The target is a bacterial glycosyltransferase, an enzyme that transfers sugars from one molecule to another. Its site combines a largely hydrophobic helical surface with loops bearing both nonpolar and charged side chains.

Target sequence: MKVIVVMPLAEQKGGGEMMLWDLMHQGRNAGVEWLVIFLEDGPMVEQVKSLGIDTRIVKSGRLRQVHRFIAAVFQIAAIARRERADMIVNWMWITHISGGLAAMLAGLPAVWYQLEVPSDKTWLVRLATLIPARAIVTLSKDGKQAQAQIWPHRPTPLVYPGVALDRFEPAALPSAEETRQKLGLPLHGPLIGIVGRLQRWKGMHVLVQAMSQVLQKYPDAHCVVVGGKHDLEPDYEEFLKAEIAALGLKERVIMAGLQRNIPEWVQAMDVFVHASDKEPFGIVIIEAMALGKPIIAGNAGGPTEIITDGVNGLLTPYGDADKLAIAILRYLDEQEFARNVGLAARQRACDFSTQRYAQNFIHTIRSAMPSVS

Starting 66-residue minibinder: MFLSDEEKMALTKIVEDDDDDDHHHHHHHHHDRRRRQFAKFLIILGLIILEVLEMDDPDELYYRYF

Modelled complex:
Amino acid sequence: MKVIVVMPLAEQKGGGEMMLWDLMHQGRNAGVEWLVIFLEDGPMVEQVKSLGIDTRIVKSGRLRQVHRFIAAVFQIAAIARRERADMIVNWMWITHISGGLAAMLAGLPAVWYQLEVPSDKTWLVRLATLIPARAIVTLSKDGKQAQAQIWPHRPTPLVYPGVALDRFEPAALPSAEETRQKLGLPLHGPLIGIVGRLQRWKGMHVLVQAMSQVLQKYPDAHCVVVGGKHDLEPDYEEFLKAEIAALGLKERVIMAGLQRNIPEWVQAMDVFVHASDKEPFGIVIIEAMALGKPIIAGNAGGPTEIITDGVNGLLTPYGDADKLAIAILRYLDEQEFARNVGLAARQRACDFSTQRYAQNFIHTIRSAMPSVS
Amino acid sequence: MFLSDEEKMALTKIVEDDDDDDHHHHHHHHHDRRRRQFAKFLIILGLIILEVLEMDDPDELYYRYF
């Protein structure tokens, strides 16, 4: 079976790009012949090629550049015909706009991966669903339910993302204390951390606000924010720094910036916080859980499908700094509870390996193939 | 060209297909199916172009995920 994957981005900046990499890496020897068409140039083109997977670039430009969009549709269809592809898989709803039309032109079945919890309020989202597809793969029960409400009804199989359990292995990393020394982090006191690009919906400011209460009981505590600026929210970093200063927390909050060694940064933490609003799944959640970290996440959406409250993590309402502080303090006050939650979190993370993700995805697209002929 | 929500919905229903044309003539079935599929492609493409042209900032939706 020869499968074309259409990918809108060519630089690893978020979860969607990581999921493509995990599929290519784990699925390269799974009896599927892959060809990846990137809609822009970037480092992932050579990274995927280095796995022995054929790659092409079809620059589609921005949506307002309609002539480039149309040209990309015809180029994708031409590649699909020349390469005798059996299926087109479109990465994200926006890519199905072009790759799904290309599949119509080429006379091929299409599948697309819905990586968000969709809304039918914009016509582009409705039109993505209207474009023929054998399946719309979803990444959470919440996303599956939302996509299923959008007419016309398409099959919505669920495939959870994965974690690289070999990279997020506590035994393969130095102790938390050794890692703090290596990274120049505080050697004394609790370290509470959050990982993600600096965006308002990630909720770093909620954690910063919660730290005021945590510091009343643990004056030697620190907070580490691991992540760089996001191009769409360039002002959020300055807003966050201003919030830190207004709360008198400059000496207690560490802005680590963009980091590539995420397993080490998380290993150094005593408590991992995921403060996001409306998280579709949260790959960083299962990463922190794989490292056995006591975790706090939002009590809605994807995190509730991973975490059982009080067992393998704690769930708090989005935007509630008071309840977030209570959850942090519970882990700091009750060290045996925190350790037991961390062990249960590691066990739960083993349900979400990148190998299982790739196997389930390949099974899903094989099941979406037209029978015969 | 700006279409109302009702006009957009009407066009999407036409595209969604409906048509079991069974005039019992297998001989022409492949040509008719190709014509219907190409007509669907053109209608969907037209709806997408119109929607993109109506939006103030279509790239905002794009950037939200990237």

All structures are computed, and every effect on binding is a judgment drawn from the modelled interface rather than a measurement.

The binder's first helix lies along target Trp123, Leu130 and Trp151. Its second covers a nonpolar patch including Phe69, Leu101 and Leu127, while its third helix and tail reach toward Leu9, Met92 and Ile94. Each mutant alters the binder and is compared with the baseline, the best design up to that point.

Versus the starting design, Q37N/E51M is predicted to bind worse. In the second helix, binder Gln37 originally grazes target Met104, and Glu51 rests against target Trp123 and Leu124. The mutant cannot be placed on the target with confidence, so there are no contacts from which to explain the loss.

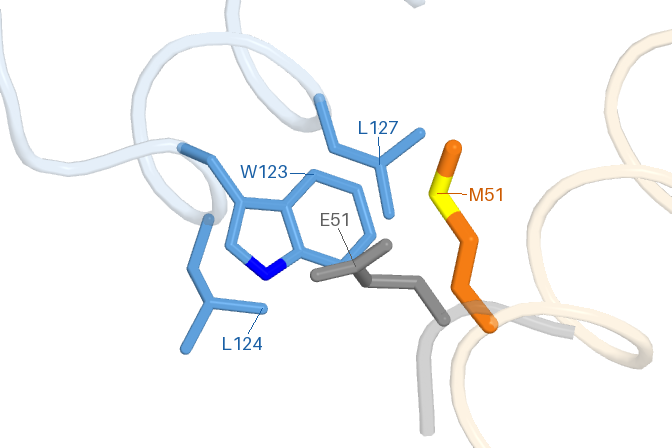
E51M beside target Trp123, Leu124 and Leu127, with the old side chain gray, the new one orange and target residues blue. Each close-up shows one of several predicted models, with close polar atoms joined by dashes; the text counts only contacts that most of the models share.

E51Q/Y65G/F66H amounts to a predicted loss for binding. Binder Gln51 keeps target Trp123 and trades Leu124 for Leu127. Gly65 gives up the tyrosine's contact with target Glu116, forming backbone hydrogen bonds to Arg197 and His230 instead. His66 retains target Leu9 but not Met92 or Ile94. The binder shifts and its first helix releases Trp123, suggesting costs well beyond the substituted positions.

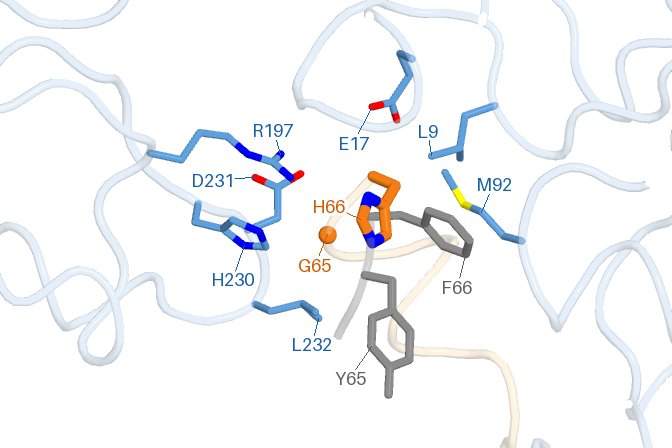
F66H and Y65G, with target residues including Leu9, Met92, Arg197 and His230.

E16V/Y62F is probably a better binder, as modelled, and becomes the baseline. In the first helix, binder Val16 meets target Trp151 and Pro152 as glutamate did, but brings no charge to their rings. In the third, Tyr62 touched target Ile94, whereas Phe62 also reaches Pro8, Leu9 and Met92. Dropping the hydroxyl may let the ring settle into this nonpolar pocket, though either substitution could account for the gain.

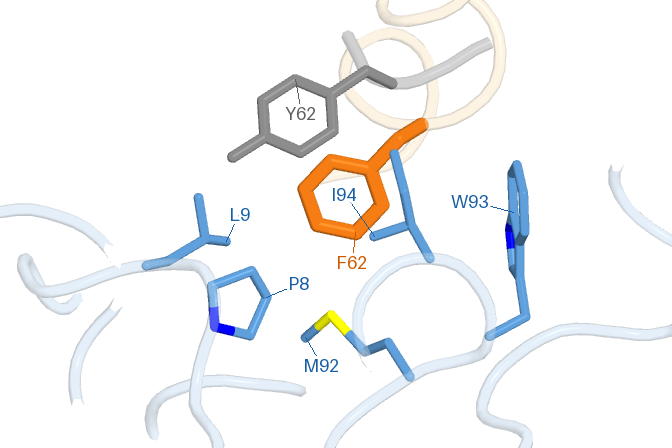
Y62F among target Pro8, Leu9, Met92, Trp93 and Ile94.

Against this baseline, F38V/F41Y is expected to bind worse. In the second helix, binder Val38 loses the phenylalanine's glancing contact with target Leu105. Tyr41 keeps target Met104 and Leu105 but loses Val73 and Leu101, and binder Ile44 also parts from Leu101. A hydroxyl is costly to bury among aliphatic side chains, which may explain the retreat.

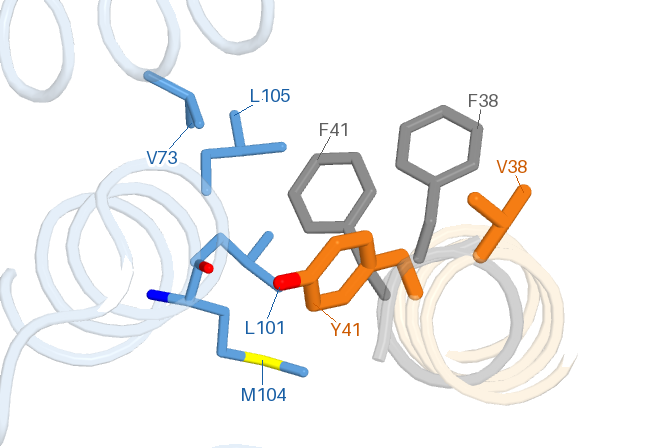
F41Y and F38V near target Val73, Leu101, Met104 and Leu105.

K13H/L53M/Y63E registers as a computed loss. Binder His13 preserves the lysine's contact with target Trp151, while Met53 loses the leucine's faint contact with target Arg64 and Val66. In the third helix, Tyr63 lay against target Leu232 and made a backbone hydrogen bond to His230; Glu63 merely brushes Leu232. Neighboring Phe62 also loses target Met92, so the tyrosine may help seat this helix.

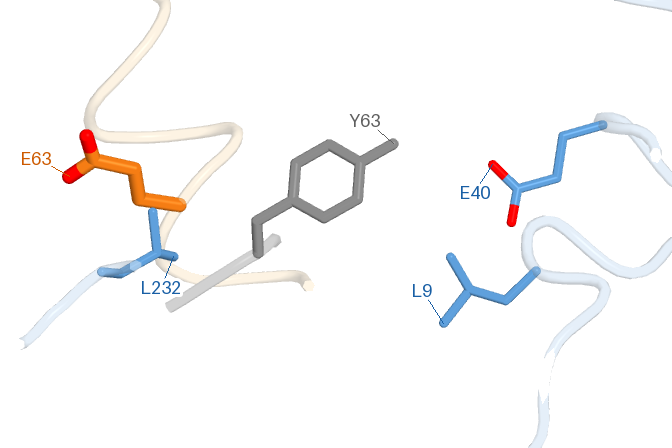
Y63E with target Leu9, Glu40 and Leu232.

D19E/F66H is a likely stronger binder by prediction and is carried forward. In the first helix, binder Asp19 had no stable partner, but Glu19, longer by a methylene, forms a salt bridge with target Arg154. At the tail, His66 gives up the phenylalanine's contact with target Leu115 and its backbone bond to Arg197, keeps Met92, and hydrogen-bonds to Glu116. Binder Arg64 also pairs with target Glu233. F66H appeared earlier in a less favorable mutant, so its value may depend on context, or the gain may belong to Glu19.

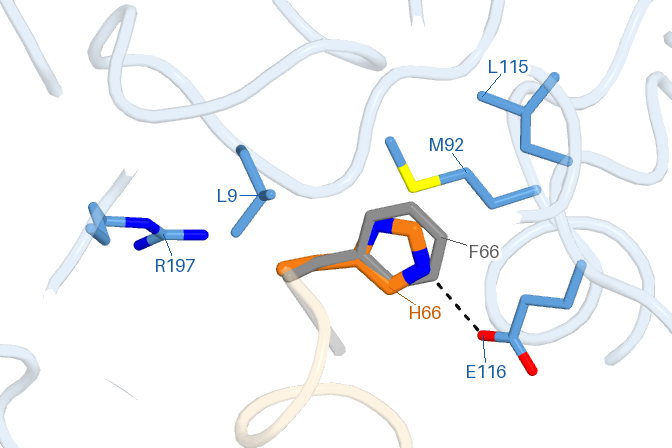
F66H with target Leu9, Met92, Leu115, Glu116 and Arg197.

Relative to the updated baseline, E7Q/T12M/H66R is predicted to bind about equally well and is not retained. Binder position 7 has no lasting target contact in either form. In the first helix, Met12 adds target Trp123 and Leu127 to the threonine's Leu130 and Trp151. Arg66 exchanges target Met92 and Glu116 for a salt bridge with Glu17 and a backbone bond to Arg197, while binder Arg64 loses target Glu233. Gains and losses may cancel.

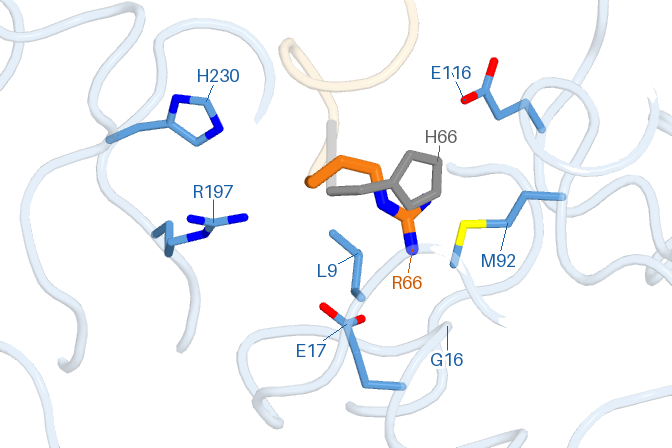
H66R with target residues including Glu17, Met92, Glu116 and Arg197.

E51F/P58Y brings a large predicted loss. Binder Glu51 lay across target Trp123, Leu124 and Leu127, but Phe51 touches only Leu127. In the loop before the third helix, Tyr58 trades the proline's contact with target Arg64 for Leu124 and hydrogen-bonds to the backbone of target Leu63. Binder Ile44 and Leu47 lose target Leu130 and Leu127, respectively. The bulky rings may disturb the second helix's fit, and removing proline may loosen the loop.

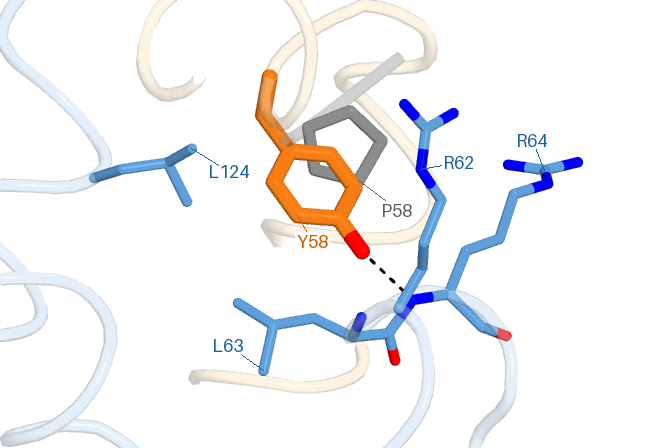
P58Y near target Arg62, Leu63, Arg64 and Leu124.

T12L/V15S is probably a weaker binder, as computed. Binder Leu12 adds target Trp123 to the threonine's contacts, and Ser15 stays against target Leu130, as valine did. The contacts do not explain the decline, although serine offers less nonpolar surface to that leucine.

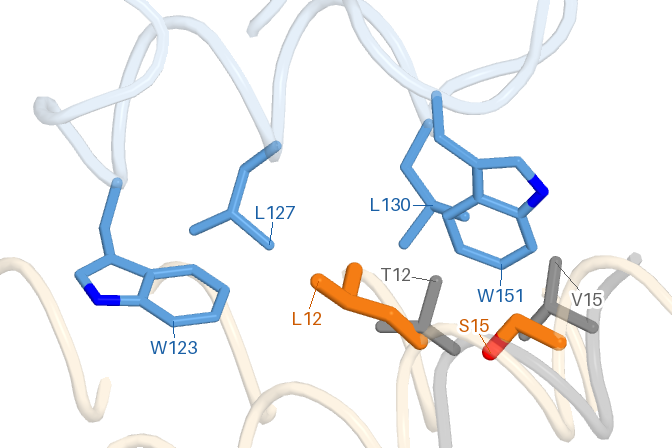
T12L and V15S beside target Trp123, Leu127, Leu130 and Trp151.

Compared with the baseline, T12I/F62Y/Y65F is expected to bind worse. Binder Ile12 likewise adds target Trp123. Restoring the hydroxyl at position 62 costs contact with target Met92 and Trp93, consistent with a pocket that prefers phenylalanine. Phe65 leaves the tyrosine's partner, target Trp201, for Glu116, and binder His66 loses its hydrogen bond to that glutamate. These effects cannot be separated.

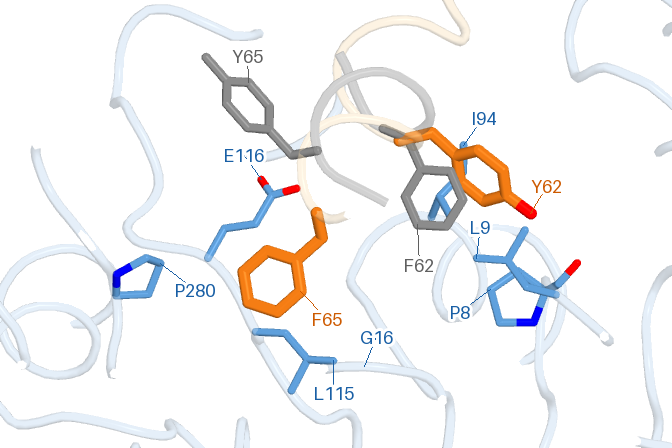
F62Y and Y65F, with target residues including Pro8, Leu9, Ile94 and Glu116.

T12M/D18L/Y65R is a predicted gain for binding and becomes the baseline. Binder Met12 again spans target Trp123, Leu127, Leu130 and Trp151, its flexible chain reaching Leu127 where leucine and isoleucine did not. Leu18, like the aspartate before it, has no persistent target contact. Arg65 replaces tyrosine against target Trp201, where a cation can interact favorably with the ring. Since T12M also occurred in a neutral mutant, the broader packing cannot be credited alone.

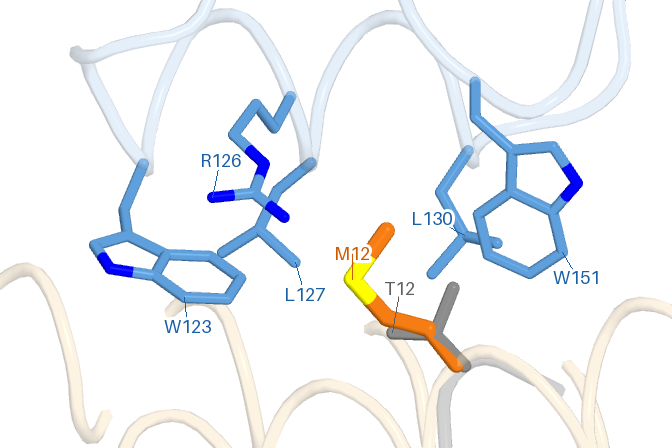
T12M among target Trp123, Arg126, Leu127, Leu130 and Trp151.

M55D/L61A is probably neutral, by prediction, and is set aside. In the binder's loop, Asp55 loses the methionine's contact with target Leu124, and in the third helix Ala61 loses the leucine's light touch on Trp93 and Thr122. Some packing against target Phe69 and Leu127 also disappears, perhaps offset by new salt bridges from binder Asp57 to target Arg62 and Arg64.

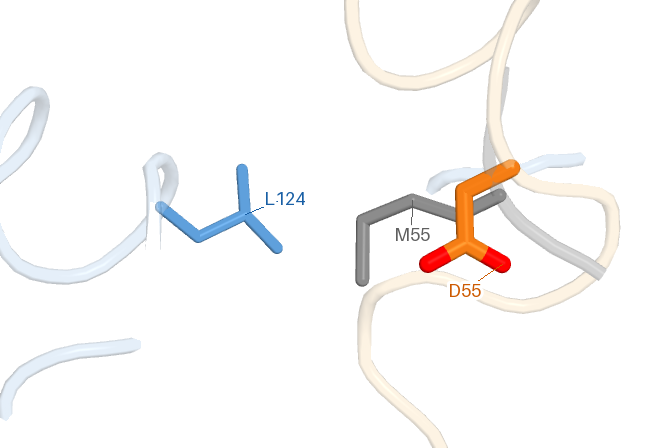
M55D beside target Leu124.

Versus the baseline, V16A/E19V/M55Q is modelled as binding worse. Binder Ala16 keeps target Trp151 but falls short of Pro152, Val19 cannot form the salt bridge to target Arg154, and Gln55 leaves target Leu124. Because that last contact was lost in the preceding mutant without a net penalty, the first-helix substitutions are the likelier cause.

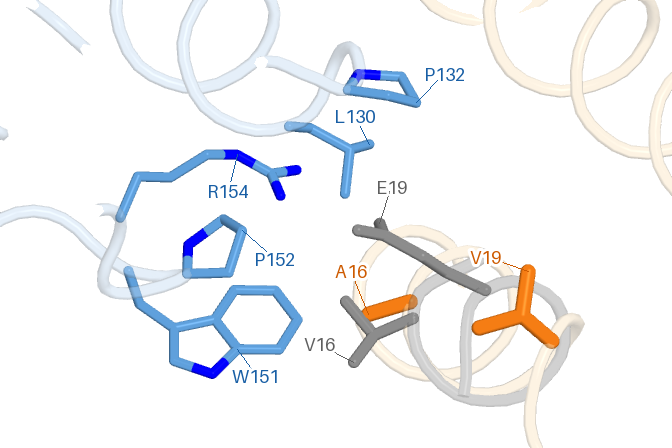
V16A and E19V, with target residues including Trp151, Pro152 and Arg154.

I48V/E51Q makes little predicted difference and is not adopted. The shorter binder Val48 keeps target Phe69, Ile97 and Leu127 but loses Ile131, while binder Leu45 slips off Phe69. Gln51 reproduces the glutamate's contacts with target Trp123, Leu124 and Leu127, suggesting that charge is not essential there.

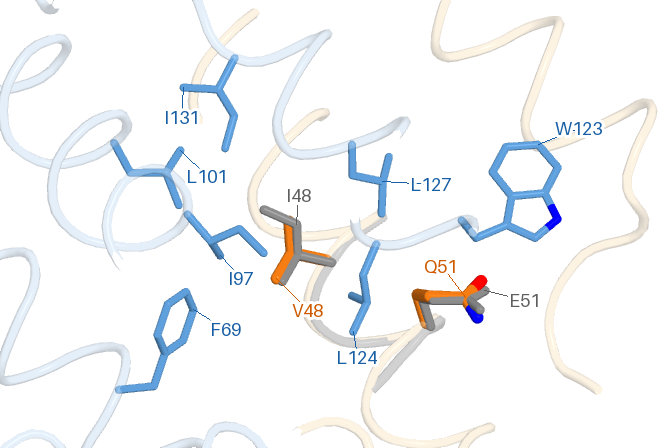
I48V and E51Q, with target residues including Phe69, Ile97, Trp123, Leu127 and Ile131.

The best design overall carries T12M/E16V/D18L/D19E/Y62F/Y65R/F66H. Its interface is modelled with confidence, and it is predicted to bind far better than the starting design.

Final sequence: MFLSDEEKMALMKIVVDLEDDDHHHHHHHHHDRRRRQFAKFLIILGLIILEVLEMDDPDELFYRRH

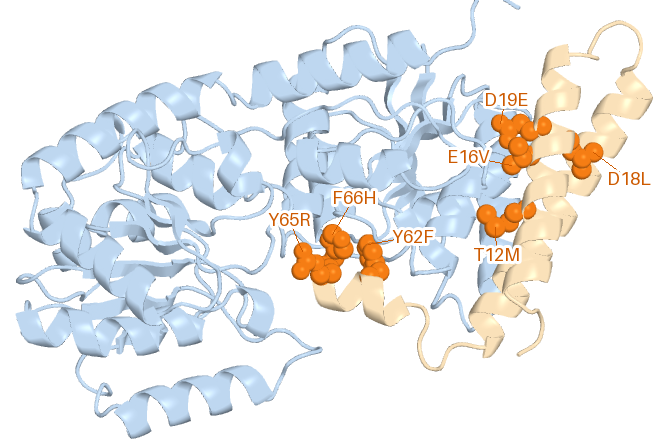
The final complex, with the target pale blue, the binder pale orange and side chains that differ from the start shown as orange spheres.

For this target, the predictions favor a hydrophobic center with polar partners at its edges, although no substitution was tested alone. On the binder's first helix, they favor methionine at 12 across target Trp123, Leu127, Leu130 and Trp151, valines at 15 and 16 against Leu130 and the Trp151–Pro152 pair, and glutamate at 19 to reach Arg154. On the second, binder Phe41, Ile44 and Ile48 cover the aliphatic patch, with valine tolerated at 48 and either glutamate or glutamine at 51. Toward the tail, the favored set is phenylalanine at 62 in the pocket around target Leu9, Met92 and Ile94, tyrosine at 63, arginines at 64 and 65 facing target Glu233 and Trp201, and histidine at 66 beside target Glu116.

Binder positions 55 and 61 appear more forgiving. The predictions weigh against hydroxyls on the rings at 41 and 62, a negative charge at 63, shortened side chains at 15, 16 and 19, and above all the combination of bulky aromatics at 51 and 58.